Editing a minibinder for a VOC domain-containing protein

The target is a VOC domain-containing protein from unclassified Spirochaetota.

Target sequence: MSERKIIQVGIVVSDLDRALKHYYELYGAGPWNIYTYGPPEMKNGTYRGKPSDWSALIGFTWLGDRQLEIIQPLKGPNIYYEFMEEKGEGLHHIKEWVDDPAATVEEYRRKGIQMIQSGEFDGSTFYYFDTEPFLGITVEITKSGGAKHRKPDRVYPES

Starting minibinder: MIRIEGDRVELVFEMTDPDTGEEYEVTATLRAVGGTKPTEAQLEEIMAEAKKVPPGNVHTVIVEEAYRLGLDLMVLSVKPRPVAEVEAER

Folding the sequences together gives this model.
Amino acid sequence: MSERKIIQVGIVVSDLDRALKHYYELYGAGPWNIYTYGPPEMKNGTYRGKPSDWSALIGFTWLGDRQLEIIQPLKGPNIYYEFMEEKGEGLHHIKEWVDDPAATVEEYRRKGIQMIQSGEFDGSTFYYFDTEPFLGITVEITKSGGAKHRKPDRVYPES
Amino acid sequence: MIRIEGDRVELVFEMTDPDTGEEYEVTATLRAVGGTKPTEAQLEEIMAEAKKVPPGNVHTVIVEEAYRLGLDLMVLSVKPRPVAEVEAER
């Protein structure tokens, strides 16, 4: 039984390659594993209560036991485009591992907080909640474990 | 190999990239935080799981396995290096 942790910070950008270069050169964050999220690799995508084929180009790196995630939205609509239209690029969400995602979804629903985007990638299902109006940031969850650890489509910087 | 000095833990192990067959030496540096230290058996379990994935995903697996085991480990760094490069330096 583990203490609660924010395991990831997610950032939305308009150009992933440019952002990764800045994070690497200015902040020293990297190397980055890069994936395309979307069909056919992403399954069961939803957006605001409806099935959706949204997609995004996403880079991940670890700073210790905290993950940085940089997201360039591709096919919308999706919550990343909502964010960019309203606020531009920037800090979008925090992510936490939970033991029982279904229970967490129901708990938020009872509090009047809707699940606003979901999908399954690499064996893991992730859920975003409409918490930003109340918390100033979007909350994401997934269950730990179960990831298949798919080889990244590419790595930045290369070798 | 497991080396524990105070609250610091160093893991050094070899693995094979399951996609390419290339051999890597991985060095992972961790720090036990809080009052509970990992056992050697728990660290062996973490290394066993880490050996099953591509080298670039090893960091992720170490974080995931520490969480699954309920360990308060801060992962400081994870550095996979091809064995050919390590041997060339010697």
């Amino acid at each position: 039984m583990s203490e609660r942790k924010i395991i990831q910070v997610g950032i939305v950008v308009s150009d992933l390659d440019r952002a990764l270069k800045h994070y690497y050169e200015l902040y020293g964050a990297g190397p980055w594993n890069i994936y395309t999220y979307g069909p056919p690799e992403m399954k069961n995508g939803t957006y605001r209560g409806k099935p959706s084929d949204w997609s995004a180009l996403i880079g991940f790196t670890w700073l210790g036991d905290r993950q940085l995630e940089i997201i360039q939205p591709l096919k919308g609509p999706n919550i990343y485009y909502e964010f960019m239209e309203e606020k531009g690029e920037g800090l979008h969400h925090i992510k936490e591992w939970v033991d029982d995602p279904a229970a967490t979804v129901e708990e938020y629903r009872r509090k009047g907080i809707q699940m606003i985007q979901s999908g399954e990638f690499d064996g893991s299902t992730f859920y975003y909640f409409d918490t930003e109006p109340f918390l100033g940031i979007t909350v994401e969850i997934t269950k730990s474990g179960g990831a298949k650890h798919r080889k990244p489509d590419r790595v930045y910087p290369e070798s | 190999m497991i080396r524990i000095e105070g609250d610091r833990v160093e893991l050094v192990f070899e693995m094979t990239d399951p996609d390419t067959g290339e051999e890597y030496e991985v060095t992972a540096t961790l720090r036990a935080v809080g009052g509970t230290k990992p056992t050697e058996a728990q660290l062996e379990e973490i290394m066993a799981e880490a050996k099953k994935v591509p080298p670039g995903n090893v960091h992720t697996v170490i974080v995931e396995e520490a969480y699954r085991l309920g360990l308060d480990l801060m992962v400081l760094s994870v550095k996979p290096r091809p064995v050919a490069e390590v041997e060339a330096e010697r």

All structures and binding effects described here are predicted by computer, not measured in a laboratory.

1. What do V53P and V63W do to the starting design, which is the first parent (the best design so far)? Binder Val53, in a loop, touches target His149, while Val63, in helix 2, sits against target Trp62, Asp65 and Trp97. Result: The design is expected to be a much weaker binder, with no reliable placement on the target. Tryptophan may be too large for valine's space, though proline could also distort the loop.

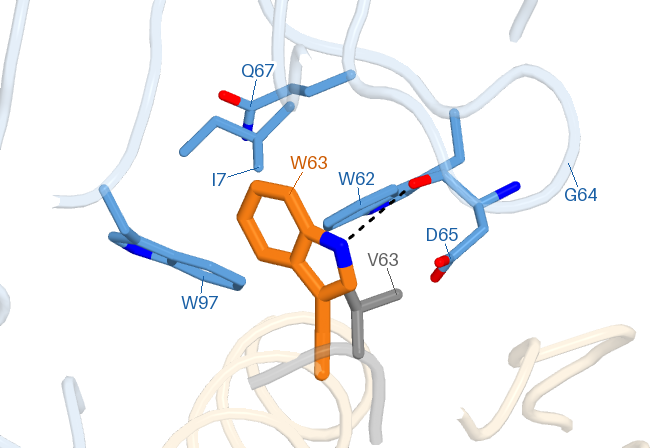
V63W beside target Trp62, Asp65 and Trp97, with the old side chain gray, the new one orange and target residues blue. Dashes in these pictures mark polar contacts in a single prediction; some don't hold up in repeat predictions, and the text doesn't count them.

2. What if two loop aspartates turn hydrophobic, through D19M and D72L? Binder Asp19 lies against target Lys151, and Asp72 has no lasting target contact. Result: This design underperforms badly in silico, and its bound position is uncertain. Removing a negative charge beside the lysine is one possible cause.

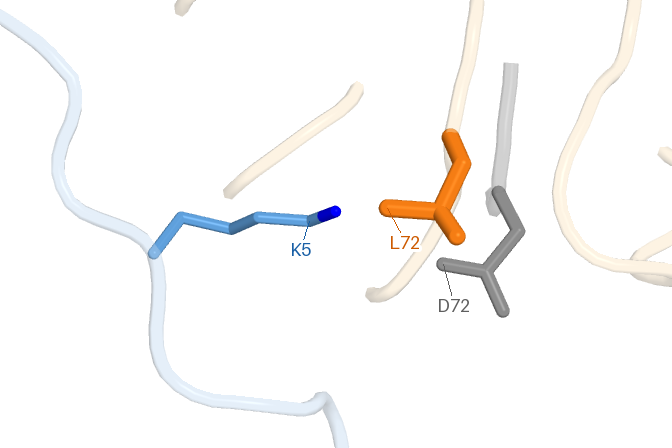
D72L with target Lys5.

3. How does the parent take Y67L with L73F? Binder Tyr67, in helix 2, rests on target Ser2, Trp97 and Ser144 and has a backbone hydrogen bond with Ser2. Leu73, in strand 4, grazes target Asp65. Result: A weaker binder is expected, and no dependable complex emerges. Leucine may cover Trp97 less well than a ring does, or phenylalanine may crowd position 73.

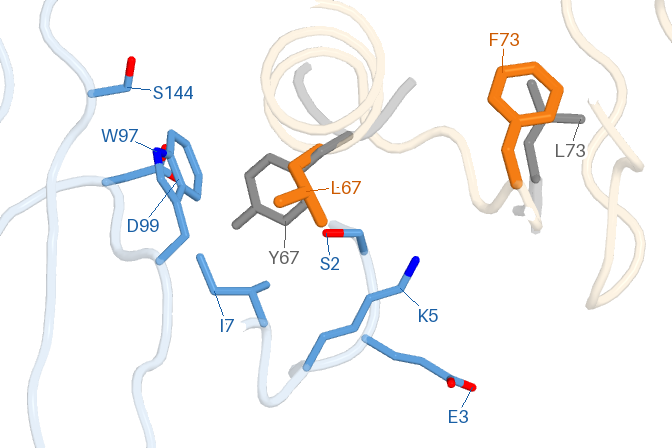
Y67L and L73F near target Ser2, Lys5, Trp97 and Ser144.

4. What follows from P54R and E64D? The binder's loop residue Pro54 touches target Lys151. Glu64, in helix 2, leans on target Trp97 and hydrogen-bonds to His149. Result: The pair underperforms in silico, leaving the binding arrangement unresolved. Arginine could repel Lys151, and the shorter aspartate might not reach His149.

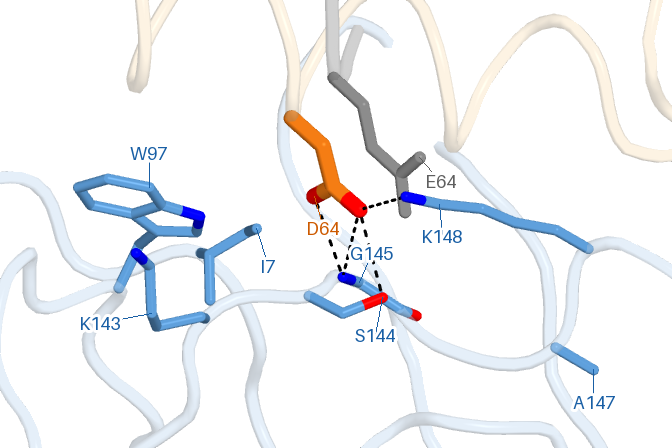
E64D with target Trp97, Ser144 and Gly145.

5. What about P54Y with L76E? Binder Pro54 again starts against target Lys151, while Leu76, in strand 4, makes no regular target contact. Result: The design outperforms its parent by a wide margin in silico and replaces it. Tyr54 touches both Lys151 and Pro152 of the target, and binder Met74 and Val75 now meet target Gly64. A broad ring plausibly suits the lysine's carbon chain and the proline, but Glu76, though still without a steady contact, may contribute.

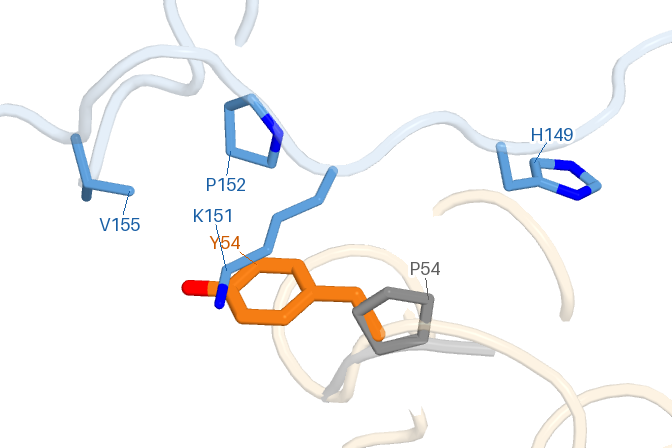
P54Y with target His149, Lys151, Pro152 and Val155.

6. Does reversing a charge with R68E matter? Binder Arg68, in helix 2, has no consistent partner on the target. Result: The design performs about the same in silico, so the parent stays. Glu68 hydrogen-bonds to target Ser144 and binder Glu64 to the backbone of target Gly145, while binder Met74 leaves target Gly64. The new bonds may merely replace bonds to water.

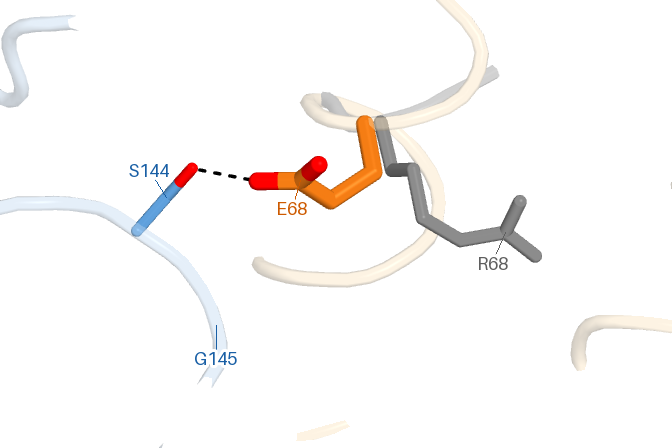
R68E with target Ser144 and Gly145.

7. What comes of Y67F and G70H? Binder Tyr67 contacts target Ser2, Trp97 and Ser144, and Gly70, in a loop, brushes target Met1. Result: This is expected to be a weaker binder. Phe67 keeps Trp97 and Ser144 but trades Ser2 for target Lys5, and His70 only skims Ser2. Position 67 may prefer a ring with a polar group, or the loop may need glycine's flexibility.

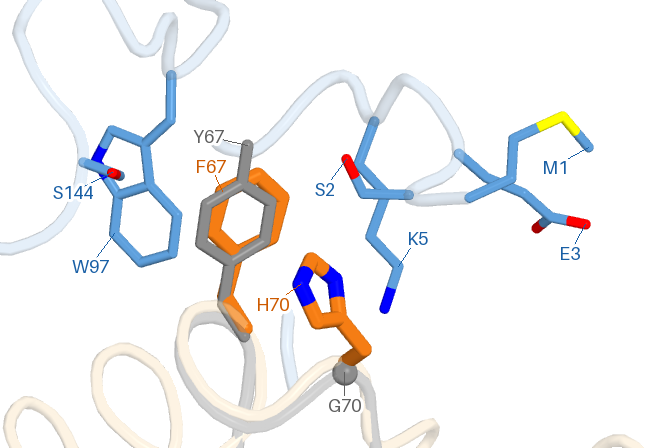
Y67F and G70H with target Met1, Ser2, Lys5, Trp97 and Ser144.

8. How do V63T and E64M fare? Binder Val63 nestles against target Trp62, Asp65 and Trp97, while Glu64 touches Trp97 and hydrogen-bonds to His149. Result: In silico the design underperforms severely and finds no trustworthy docking position. Threonine brings a hydroxyl to a largely hydrophobic spot, and methionine cannot replace the hydrogen bond. Either could be costly.

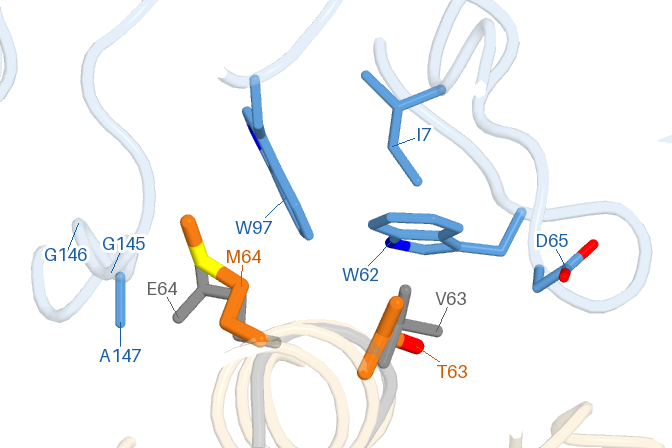
V63T and E64M with target Trp62, Asp65 and Trp97.

9. What happens with D17R and L71Q? Binder Asp17, in strand 2, forms a salt bridge with target Lys151, and the loop residue Leu71 has no stable target contact. Result: The edits are expected to make a weaker binder. Arg17 puts a positive charge near Lys151, and Gln71 gains no partner. Binder Asp19 takes over the salt bridge, but Tyr54 loses target Pro152 and Thr60 loses target His149. Repulsion may be unsettling this region.

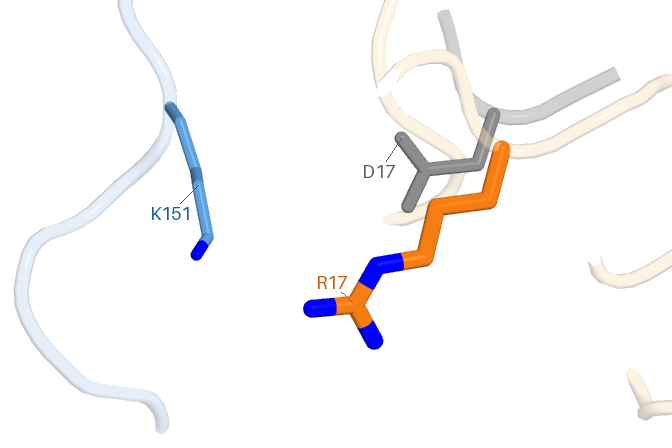
D17R with target Lys151.

10. What is the effect of Y54Q plus G70L? Binder Tyr54 lies on target Lys151 and Pro152, while Gly70 scarcely reaches target Met1. Result: A far weaker binder is expected. Gln54 keeps only Lys151, and Leu70 settles against Met1. Binder Asp17 loses its salt bridge and Met74 its contact with target Gly64. The loss fits a preference for a ring at 54, although this design also removes Gly70.

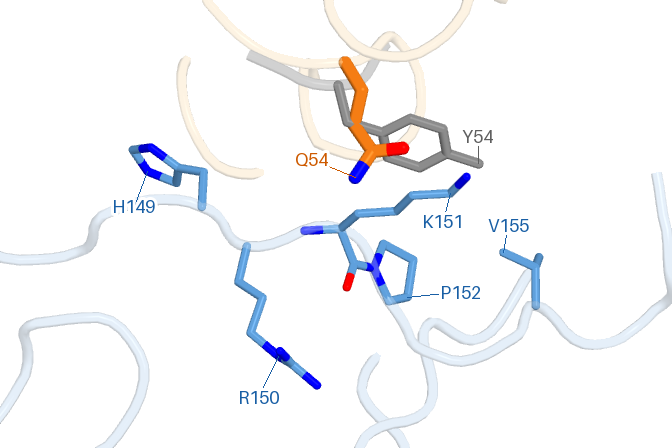
Y54Q with target His149, Lys151 and Pro152.

11. Where do N57S and H59L lead? In helix 2, binder Asn57 hydrogen-bonds to target Asn33 and the backbone of His149 and Arg150. His59 touches target Trp62 and hydrogen-bonds to the backbone of Gly64. Result: The design underperforms heavily in silico. Ser57 still touches His149 and Leu59 still touches Trp62, but the hydrogen bonds vanish, probably because serine is too short and leucine is nonpolar. The binder also loses Asp17's salt bridge and the contacts of Met74 and Val75 with Gly64.

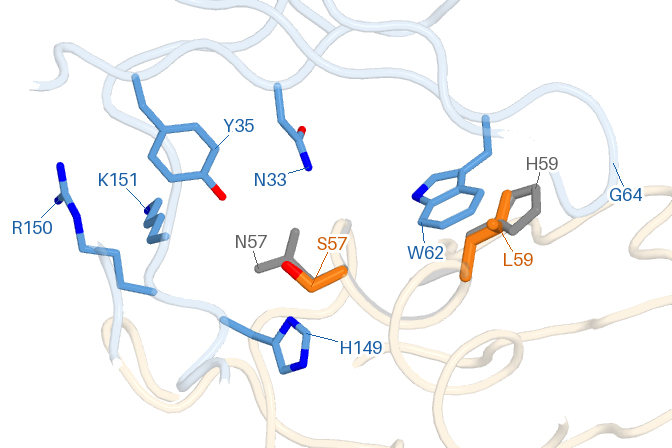
N57S and H59L with target Asn33, Trp62, Gly64, His149 and Arg150.

12. What does Y67H do by itself? Binder Tyr67 spans target Ser2, Trp97 and Ser144. Result: The design is expected to bind about as well as the parent, which is kept. His67 holds only Trp97, suggesting that a polar ring on this tryptophan matters more than touching the serines.

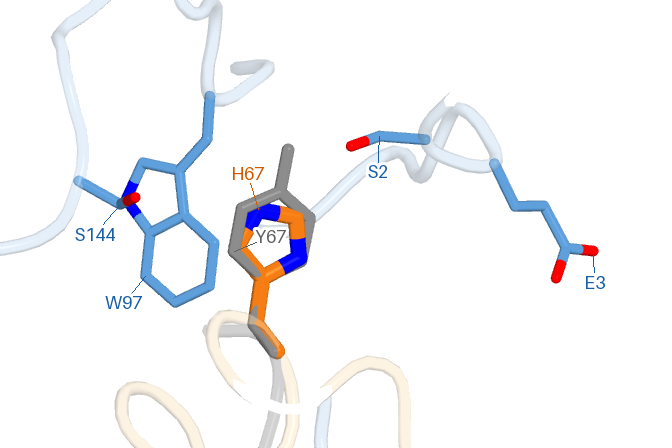
Y67H with target Ser2, Trp97 and Ser144.

13. What does the added methyl group of G56A change? Binder Gly56, in helix 2, hydrogen-bonds through its backbone to target Asn33. Result: The design is expected to be a stronger binder and becomes the parent. Ala56 keeps that bond and takes over contact with target Pro152 from binder Tyr54. The salt bridge to target Lys151 passes from Asp17 to Asp19, and binder Asn57 lets go of Asn33. The methyl probably fills a small gap and may steady the helix.

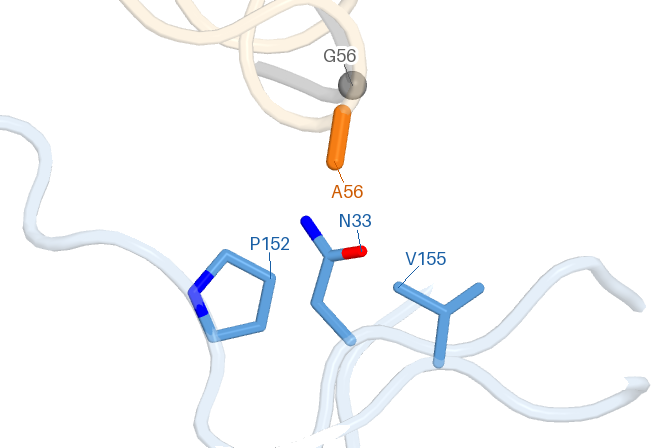
G56A with target Asn33, Pro152 and Val155.

14. How does H59R compare with the parent? Binder His59 rests on target Trp62 and hydrogen-bonds to the backbone of Gly64. Result: It underperforms in silico. Arg59 stays on Trp62 without the hydrogen bond, and binder Val63 loses target Trp97. As with leucine here, touching Trp62 seems insufficient without histidine's well-placed polar ring.

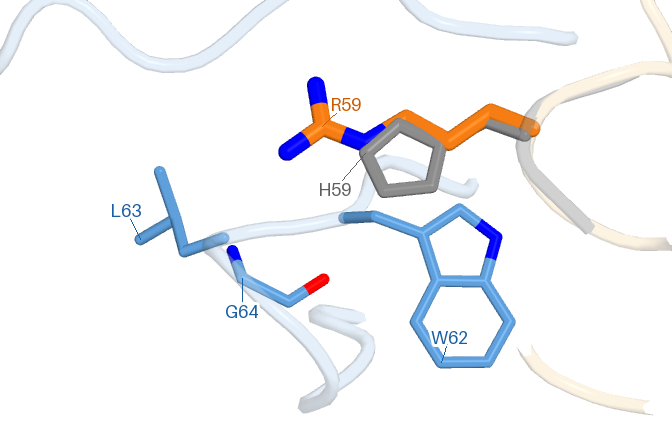
H59R with target Trp62, Leu63 and Gly64.

15. What do L69R and L73I bring? Binder Leu69, in helix 2, has no persistent target contact, and Leu73 just grazes target Asp65. Result: The design outperforms in silico and is the new parent. Arg69 finds no steady partner, and Ile73 only brushes target Lys5 and Asp65. However, binder Val75 gains backbone hydrogen bonds with Asp65 and Arg68 meets target Ser144, while Glu64 fits less closely against target His149. The benefit looks indirect, perhaps because isoleucine suits a strand, but neither edit is tested alone.

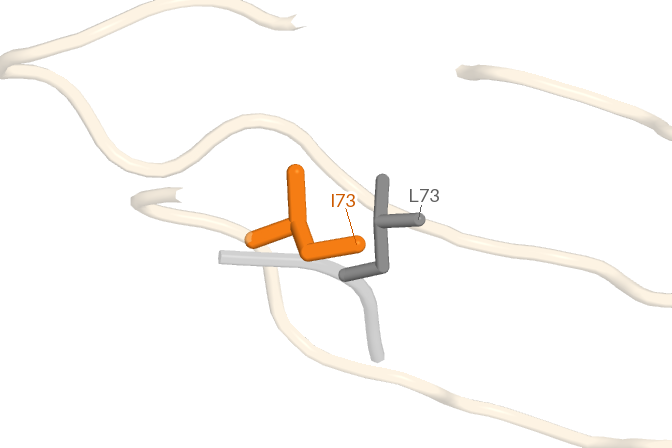
L73I, with no target residue near enough to be drawn.

16. How does Y67N turn out? Binder Tyr67 covers target Ser2, Trp97 and Ser144, with a backbone hydrogen bond involving Ser2. Result: A weaker binder is expected, so the parent stands. Asn67 touches only Trp97. Binder Val75 loses its bonds to target Asp65 and Arg68 leaves Ser144, though Asp17 regains target Lys151 and Glu64 closes in on His149. Since histidine is tolerated here, the missing ring is the likely problem.

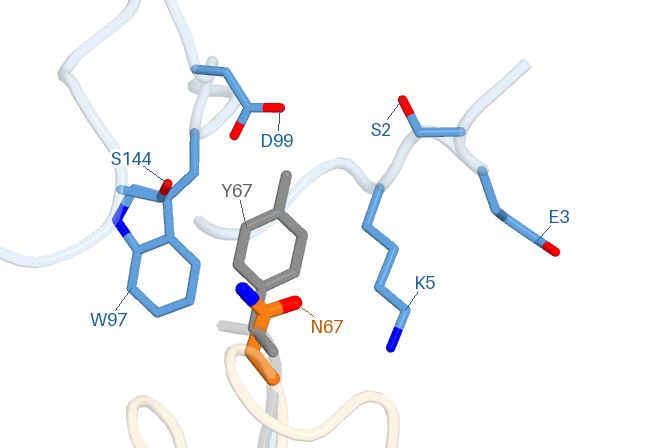
Y67N with target Ser2, Trp97 and Ser144.

The best design overall is design 15, which carries P54Y, G56A, L69R, L73I and L76E. It is expected to be a much stronger binder than the starting design, and its interface is predicted with confidence.

Final sequence: MIRIEGDRVELVFEMTDPDTGEEYEVTATLRAVGGTKPTEAQLEEIMAEAKKVYPANVHTVIVEEAYRRGLDIMVESVKPRPVAEVEAER

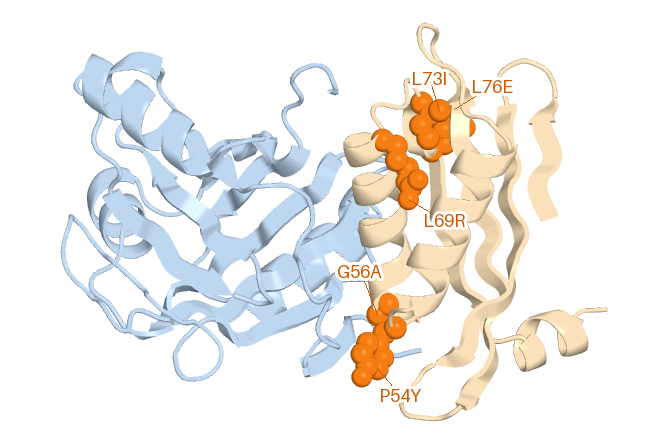
The final complex, with the target pale blue, the binder pale orange and the side chains that differ from the start as orange spheres.

What does this target want from a binder? The predictions favor an interface carried by helix 2, with small hydrophobic Val63 against target Trp62 and Trp97, and a polar ring, tyrosine or histidine, at binder position 67 on Trp97. They favor keeping the binder's hydrogen-bonding side chains: Asn57 (to target Tyr35 in the final design), His59 (to Gly64), Thr60 (to Trp62) and Glu64 (to His149). Around target Lys151 and Pro152, they favor tyrosine at binder position 54, alanine at 56 and aspartates at 17 and 19. Binder Val53 and Val61 add hydrophobic contact with target His149, and the backbone of Val75 pairs with target Asp65.

The predictions argue against positive charge near target Lys151, a bulky or polar residue at binder position 63, and replacing Asn57, His59, Glu64, Gly70 or the ring at 67. Single edits support the advice at 56, 59 and 67, while the rest comes from paired edits or contacts alone and is less certain.